# Redesigning a minibinder against a peptide chain release factor domain-containing protein

The target is a peptide chain release factor domain-containing protein from Alphaproteobacteria.

Target sequence: MKELRSFFETQKIESKRNKLNNLIEDPKFWDDRKKAEKLLKEKKGFDNLLNSQKHSENEINELYDIFKLAKDENDKQLIQESLLKFADLKTEFKKLEIKCFLSNENDRLDSYLEFHAGAGGTESQDWAEMLRRMYMKWAGNRGHKVELISEHKGDEAGVKSSVIKISGEYIYGFLKSESGIHRLVRISPFDSGARRHTSFASVWVYPVISEDIDVEVLDKD

Starting binder: EEEEEEEESEEERRKELMALLFMLKYLAAELEIKMLDENGNVEEMEDIIEEILSTYRKAMRVFRAQ

Predicted starting complex, target first:
């Protein structure tokens, strides 16, 4: 009878990290330096995942305890503060989403973000700058480094195009799904008639690859 | 064959985790809307928070199984 396939091979992240720790403590660890380098890199990846997950778990549990205490004490200010922090958890949930789906080696890399205004003149140029500002704020809130690489200012406001570089761990993995066309619908501050406008701008996310552009192994016809 | 089954099982866990994370984002947004309501009810917001916590714990169990 065929048992569950590899039940014991279904490994928890913590168990895998502990196995790596044991291997690293082996006096023979440096016998194969390539293997040692791969193991240390893998260990760093597991350590980062476990630390991030443990922090999020502790944070939400503490927040719930604070809310329950505030409710029991009828402390309206603390109730309001805890509720705001619960609503802010949406940013943590997005971070968890990205970390759970990191399976590409490029996901760990820094990223370039390119912003391009669509048609629509000043409104689209303002929208492109707003998008850039949003991602710069995202990066700043997480302690990532941001560099302005280029900017072509708009005629009256915003930018026609701009490129920034965000540096940190897993930047490309976090942002890769943001690539595409972004729409804004609002009453335009640049229209004297105060009409609703639909404006487009594009965001293109690509990894910072050190220097290697893989020369394709040619498969000639 | 073992790699294909592992990939399919991982994809199913990925789908389950996506659904849980989507629900969490929805619940956080619903909480934010309730907080802006002048007639907001703390008991309704507590119900949302408890669902956030329950759903989060399910998501972490799925995440750890990877």

All structures and binding effects here are computed predictions, and none has been measured.

## Helix 1 and the ends of helix 2

Round 1 gives the binder aspartate in place of Glu2, methionine in place of Glu43 and tyrosine in place of Phe63. Predicted affinity drops sharply. In the parent, the best design so far, Glu43 forms a salt bridge with target Lys71, Phe63 rests on target Gln53 and Cys100, and Glu2 has no lasting partner. The variant cannot be placed reliably, so the cause is unclear.

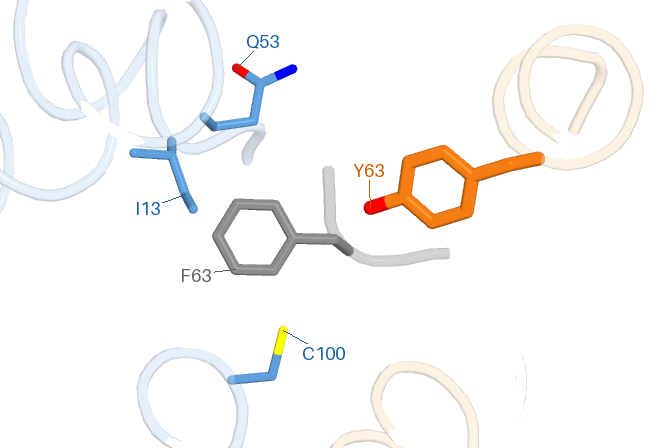
Tyrosine in place of Phe63 near target Ile13, Gln53 and Cys100, with the old side chain gray, the new one orange and target residues blue. These views use one predicted model apiece and draw its polar contacts as dashes; the text counts only contacts that most of the models share.

Round 2 puts lysine in place of Arg14 and isoleucine in place of Met35, and binding is expected to be comparable. The binder shifts, and Lys14 only grazes target Phe101, where arginine packed. Ile35 keeps methionine's contacts with target Leu83 and Leu84, plausibly because both side chains are hydrophobic. The parent stays.

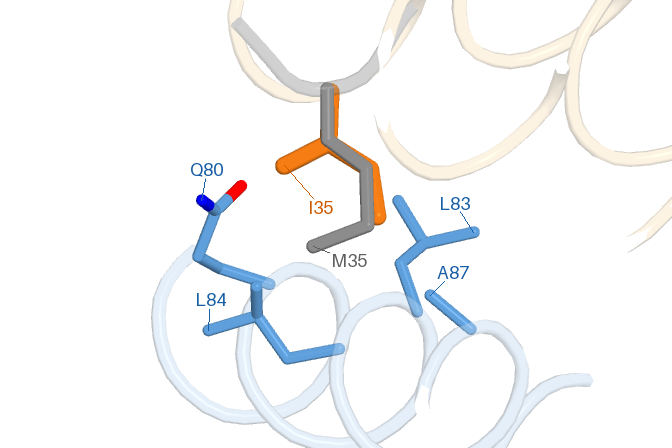
Isoleucine in place of Met35, with target Gln80, Leu83, Leu84 and Ala87.

Round 3, with phenylalanine in place of both Leu17 and Ala28 and arginine in place of Glu32, is modelled as affinity-reducing. Position 17 still meets target Cys100, while position 28 trades target Lys90 for Phe86, Leu89 and Phe93. Arg32 replaces a salt bridge to target Lys90 with two neighboring positive charges, which may outweigh the added packing.

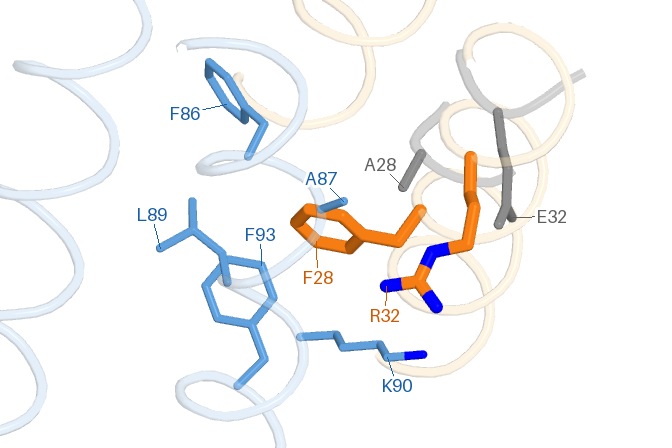
Phenylalanine in place of Ala28 and arginine in place of Glu32, with target Phe86, Leu89, Lys90 and Phe93.

## Around target Glu57 and Phe93

Round 4 tries asparagine in place of both Arg14 and Tyr56, plus methionine in place of Leu24. Predicted affinity goes down. Tyr56 covered target Ser56, Glu57, Ile60 and Phe93, of which the smaller asparagine reaches only Ile60. Position 14 loses target Phe101, while Met24 keeps target Phe93. Lost packing may contribute, although the shifted binder's Phe63 picks up target Leu49 and Leu50.

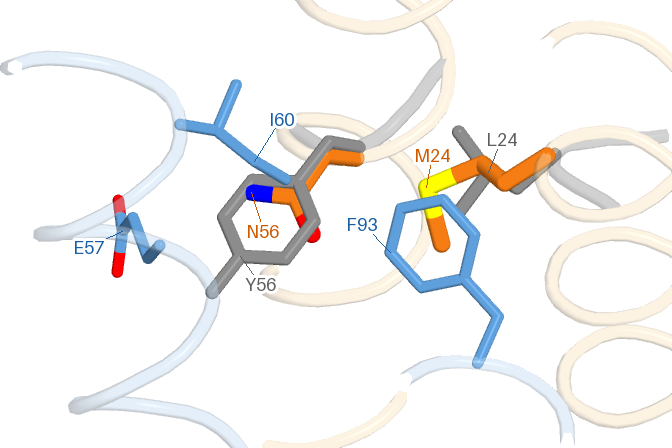
Asparagine in place of Tyr56 and methionine in place of Leu24, with target Glu57, Ile60 and Phe93.

With valine in place of Leu24, isoleucine in place of Tyr56 and asparagine in place of Arg64 in round 5, binding is expected to be far poorer. The parent uses Leu24 and Tyr56 to cover target Phe93, and Arg64 to pair with target Glu57. Beta-branched valine and isoleucine tend to suit helices less well than leucine, but no dependable model of this complex emerges to show what happens.

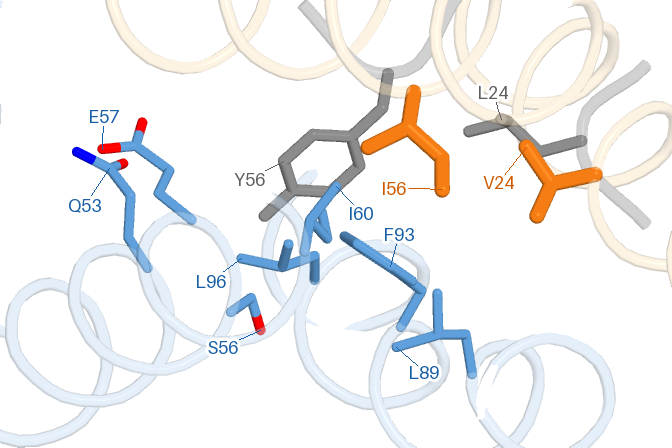
Isoleucine in place of Tyr56 and valine in place of Leu24, with target Ser56, Glu57, Ile60 and Phe93.

Round 6, with arginine in place of Lys25 and methionine in place of Arg64, is computed to be affinity-enhancing. Arg25 keeps the salt bridge to target Glu97 and adds packing against target Phe93 and Lys94, despite the lysine's like charge. Met64 gives up the bridge to target Glu57, lies against target Ile13 and Leu50, and forms a backbone-to-backbone hydrogen bond with that isoleucine. As the binder shifts, its Phe63 also reaches target Leu49. The new hydrophobic contacts may more than repay the lost charge pair. Both changes carry forward.

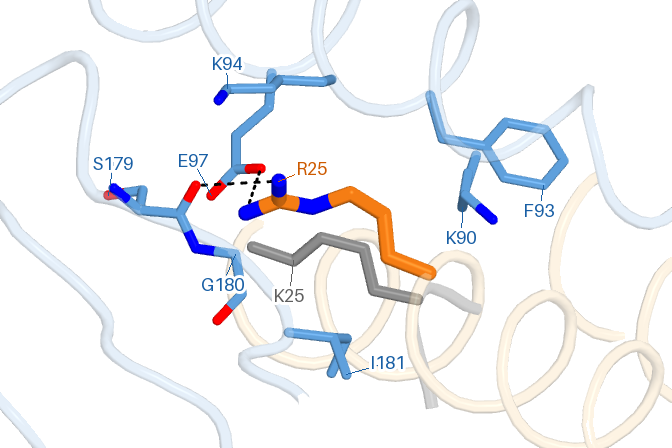
Arginine in place of Lys25, with target Phe93, Lys94 and Glu97.

Round 7 brings leucine in place of Ile52, threonine in place of Arg61 and glutamate in place of Gln66. Predicted affinity falls. Position 52 still touches target Phe93, and position 61 has no stable partner either way. The terminal residue 66 loses its backbone hydrogen bond to target Lys16, and binder Leu21 slips off target Cys100. Either loss could contribute.

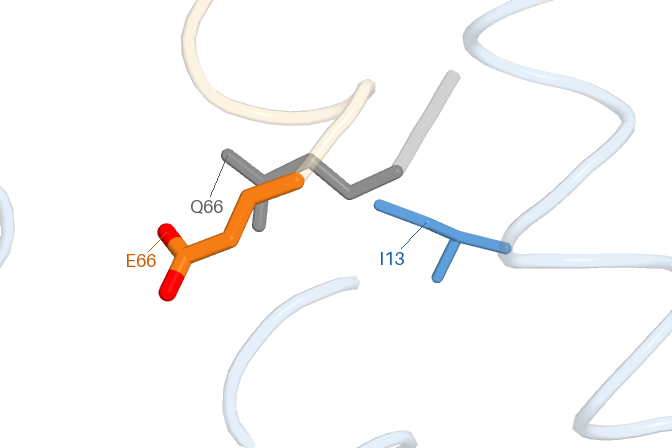
Glutamate in place of Gln66, with target Ile13.

## The patches at target Tyr64 and Cys100

Round 8 puts alanine in place of Leu17, leucine in place of Ile49 and valine in place of Arg61, and binding is expected to be better. On helix 2, position 49 keeps target Tyr64 and Phe67 while exchanging target Leu83 and Phe86 for Ile60 and Leu63. Val61 finds target Glu9 and Ile13, whereas Ala17 now only brushes target Cys100.

The binder resettles, gaining contacts such as its Leu31 on target Phe67 and losing others, such as its Met45 on target Leu83. A closer hydrophobic fit along helix 2 is a plausible reason, though no change is isolated. All three enter the parent.

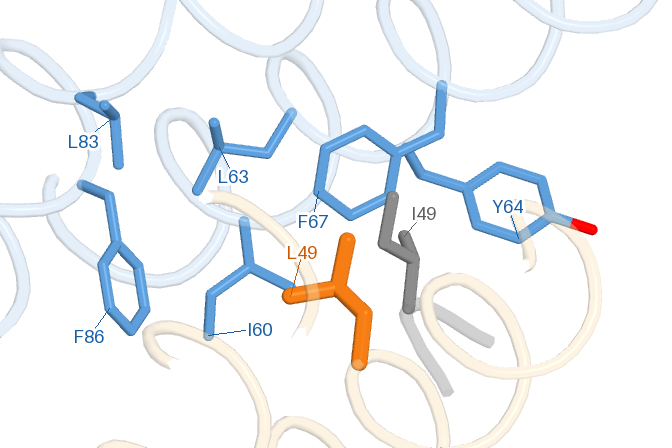
Leucine in place of Ile49, with target Ile60, Leu63, Tyr64, Phe67, Leu83 and Phe86.

Round 9 tries tyrosine in place of Arg14 and leucine in place of Phe22. Predicted affinity stays about the same. Neither position holds the target in this parent, and Leu22 remains free. Tyr14 reaches target Cys100 and hydrogen-bonds to target Asn104, and binder Gln66 makes a backbone hydrogen bond to target Lys16. Why these additions bring no benefit is unclear, and neither change is kept.

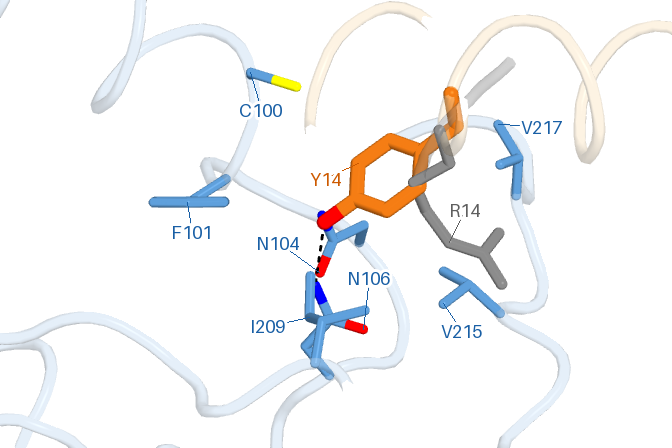
Tyrosine in place of Arg14, with target Cys100, Phe101 and Asn104.

With tryptophan in place of both binder Leu49 and Phe63 and glutamate in place of Ala65 in round 10, binding is expected to be poorer. Trp49 swaps target Phe67 for Phe86. Trp63 adds target Leu49 and Lys99 to Leu96 and Cys100, and position 65 still only skims target Lys16. The bulky rings may push the binder out of register, since its Leu31 leaves target Phe67 and its Met35 loses target Ile79 and Gln80, although new contacts form nearby.

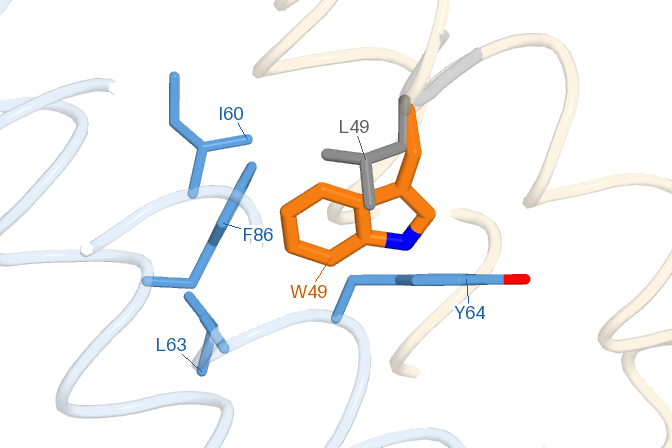
Tryptophan in place of binder Leu49, with target Ile60, Leu63, Tyr64 and Phe86.

Round 11, with glutamate in place of Arg14 and leucine in place of Met18, is modelled as affinity-neutral. Position 14 makes no lasting contact with either charge. Leu18 covers target Cys100 and Phe101 as methionine did, suggesting that either hydrophobic side chain serves. The parent is unchanged.

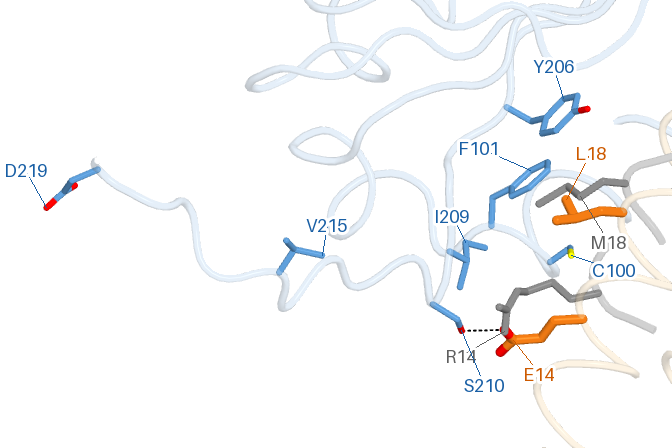
Leucine in place of Met18 and glutamate in place of Arg14, with target Cys100 and Phe101.

## Along helix 1

Round 12 introduces arginine in place of Ala19 and leucine in place of Phe22. Predicted affinity holds roughly level. Neither original residue engages the target, Arg19 stays clear too, and Leu22 just grazes target Glu97, so both sites seem peripheral. Binder Gln66 again gains its backbone bond to target Lys16, but the parent stays.

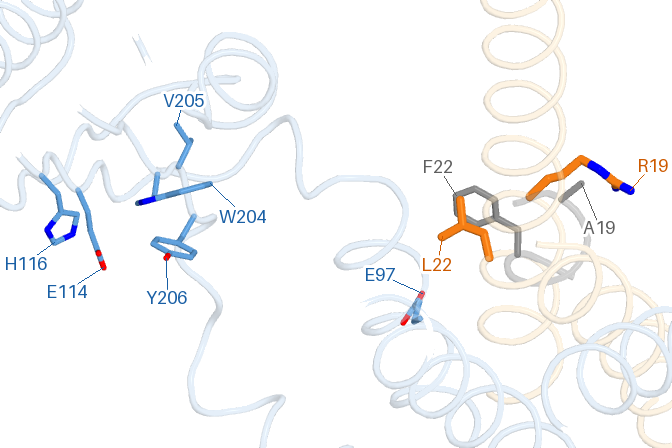
Leucine in place of Phe22 and arginine in place of Ala19, with target residues including Glu97 and Trp204.

Round 13 puts methionine in place of both Glu30 and Glu32, and binding is expected to be much poorer. Glu32 lay against target Phe86 and paired with target Lys90. Met32 does neither, and position 30 has no steady partner before or after. The binder slides, with its Leu31 and Met35 leaving target Phe67 and gaining target Leu83 and Leu84, respectively. The salt bridge may help hold this helix in register.

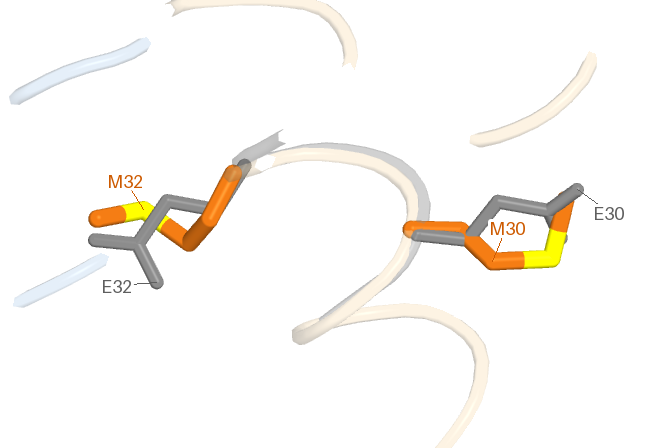
Methionine in place of both Glu30 and Glu32, with no target residue near enough to draw.

Round 14, with phenylalanine in place of Tyr26 and tryptophan in place of Glu32, is computed to be strongly affinity-reducing. Tyr26 has no regular contact in the parent, and the variant yields no trustworthy placement. Tryptophan cannot form a salt bridge with target Lys90, so suspicion again falls on losing Glu32.

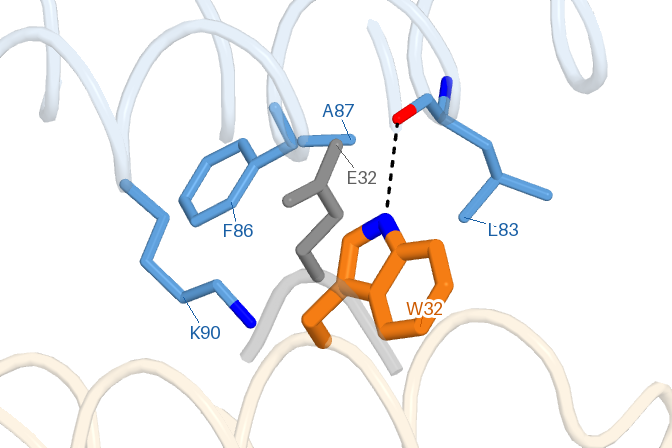
Tryptophan in place of Glu32, with target Leu83, Phe86, Ala87 and Lys90.

## The C-terminal half of helix 2

Round 15 tries lysine in place of Phe22, isoleucine in place of Glu46 and serine in place of Tyr56. Predicted affinity is about the same. Tyr56 packed against target Gln53, Ser56, Glu57, Phe93 and Leu96 and hydrogen-bonded to target Ser52 and Ser56, whereas serine only hydrogen-bonds to target Gln53. Ile46 keeps target Phe67 and adds target Tyr64, binder Glu43 takes over the bridge to target Lys71, and position 22 stays free. These gains might offset the missing ring. None of the changes is retained.

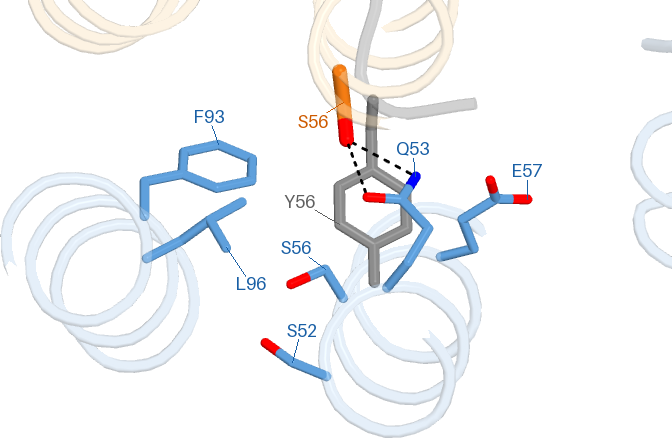
Serine in place of Tyr56, with target Ser52, Gln53, Ser56, Glu57, Phe93 and Leu96.

With leucine in place of both Phe63 and Ala65 in round 16, binding is expected to be better. Binder Leu63 keeps target Cys100 but releases target Leu96. Where alanine scarcely reached target Lys16, Leu65 lies against target Lys12 and Ile13, and binder Arg25 adds packing on target Glu97. The longer side chain at 65 plausibly buries more nonpolar surface, though the two effects cannot be separated. Both changes carry forward.

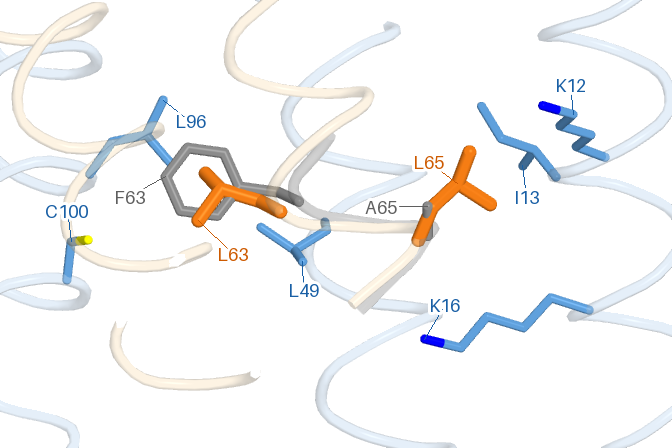
Leucine in place of both Phe63 and Ala65, with target Lys12, Ile13, Lys16, Leu96 and Cys100.

Round 17, with tyrosine in place of Arg13 and histidine in place of Tyr56, is modelled as strongly affinity-reducing. Position 13 has no steady contact in either design. His56 keeps target Gln53, Ser56 and Phe93 but loses target Glu57, Leu96 and the hydrogen bond to the Ser52 backbone. Binder Leu31 and Met35 also come off target Phe67 and Ile79, respectively. Since serine at 56 is tolerated in round 15, this wider displacement may matter more than the local losses.

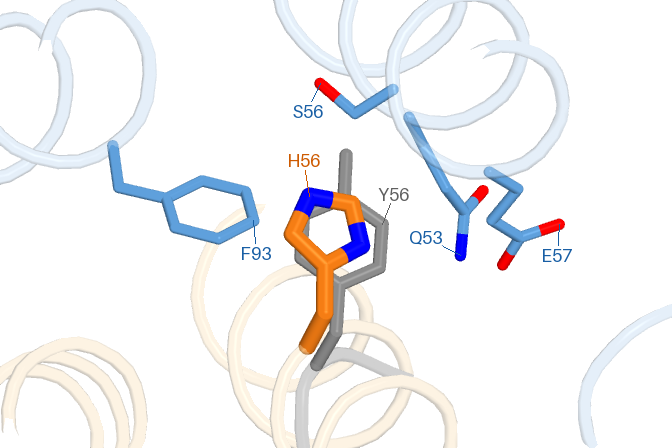
Histidine in place of Tyr56, with target Gln53, Ser56, Glu57 and Phe93.

## The interface as a whole

The best design comes from round 16 and is predicted to bind far better than the start, with a confidently modelled interface. It carries Ala17, Arg25, Leu49, Val61, Leu63, Met64 and Leu65.

Final binder: EEEEEEEESEEERRKEAMALLFMLRYLAAELEIKMLDENGNVEEMEDILEEILSTYRKAMVVLMLQ

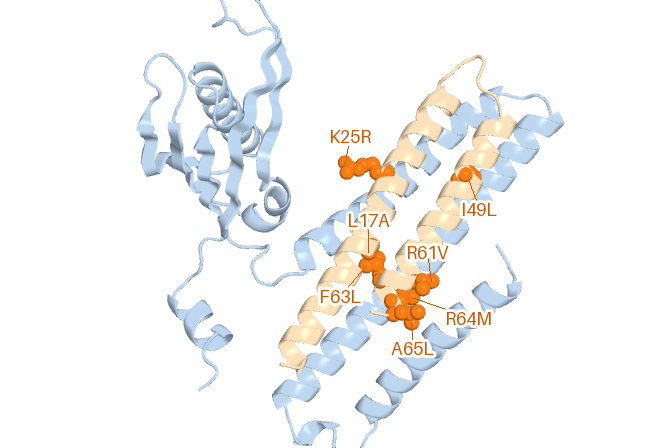
The final complex, with the target pale blue, the binder pale orange and side chains that differ from the start as orange spheres.

The predictions favor a long hydrophobic face with a few matched charges. On helix 1, methionine or leucine at 18 covers target Cys100 and Phe101, Leu21 and Leu24 meet target Leu96 and Phe93, and Leu31 and Met35 sit on target Phe67 and Phe86. On helix 2, they favor leucine at 49 against target Ile60, Leu63, Tyr64 and Phe67. They also favor nonaromatic hydrophobic residues at 61, 63, 64 and 65, which extend the interface toward target Ile13 while keeping hold of target Cys100. These changes arrive in groups, so individual credit is uncertain.

Among polar contacts, the models favor glutamate at 32 opposite target Lys90 and arginine at 25 opposite target Glu97. Tyrosine is the safest choice at 56, although serine breaks even alongside other changes. Varying positions 14, 19 and 22 brings no predicted gain. The designs predicted to bind less well suggest what to avoid: removing the acid at 32, tryptophan at 49, tyrosine or tryptophan at 63, and asparagine, isoleucine or histidine at 56.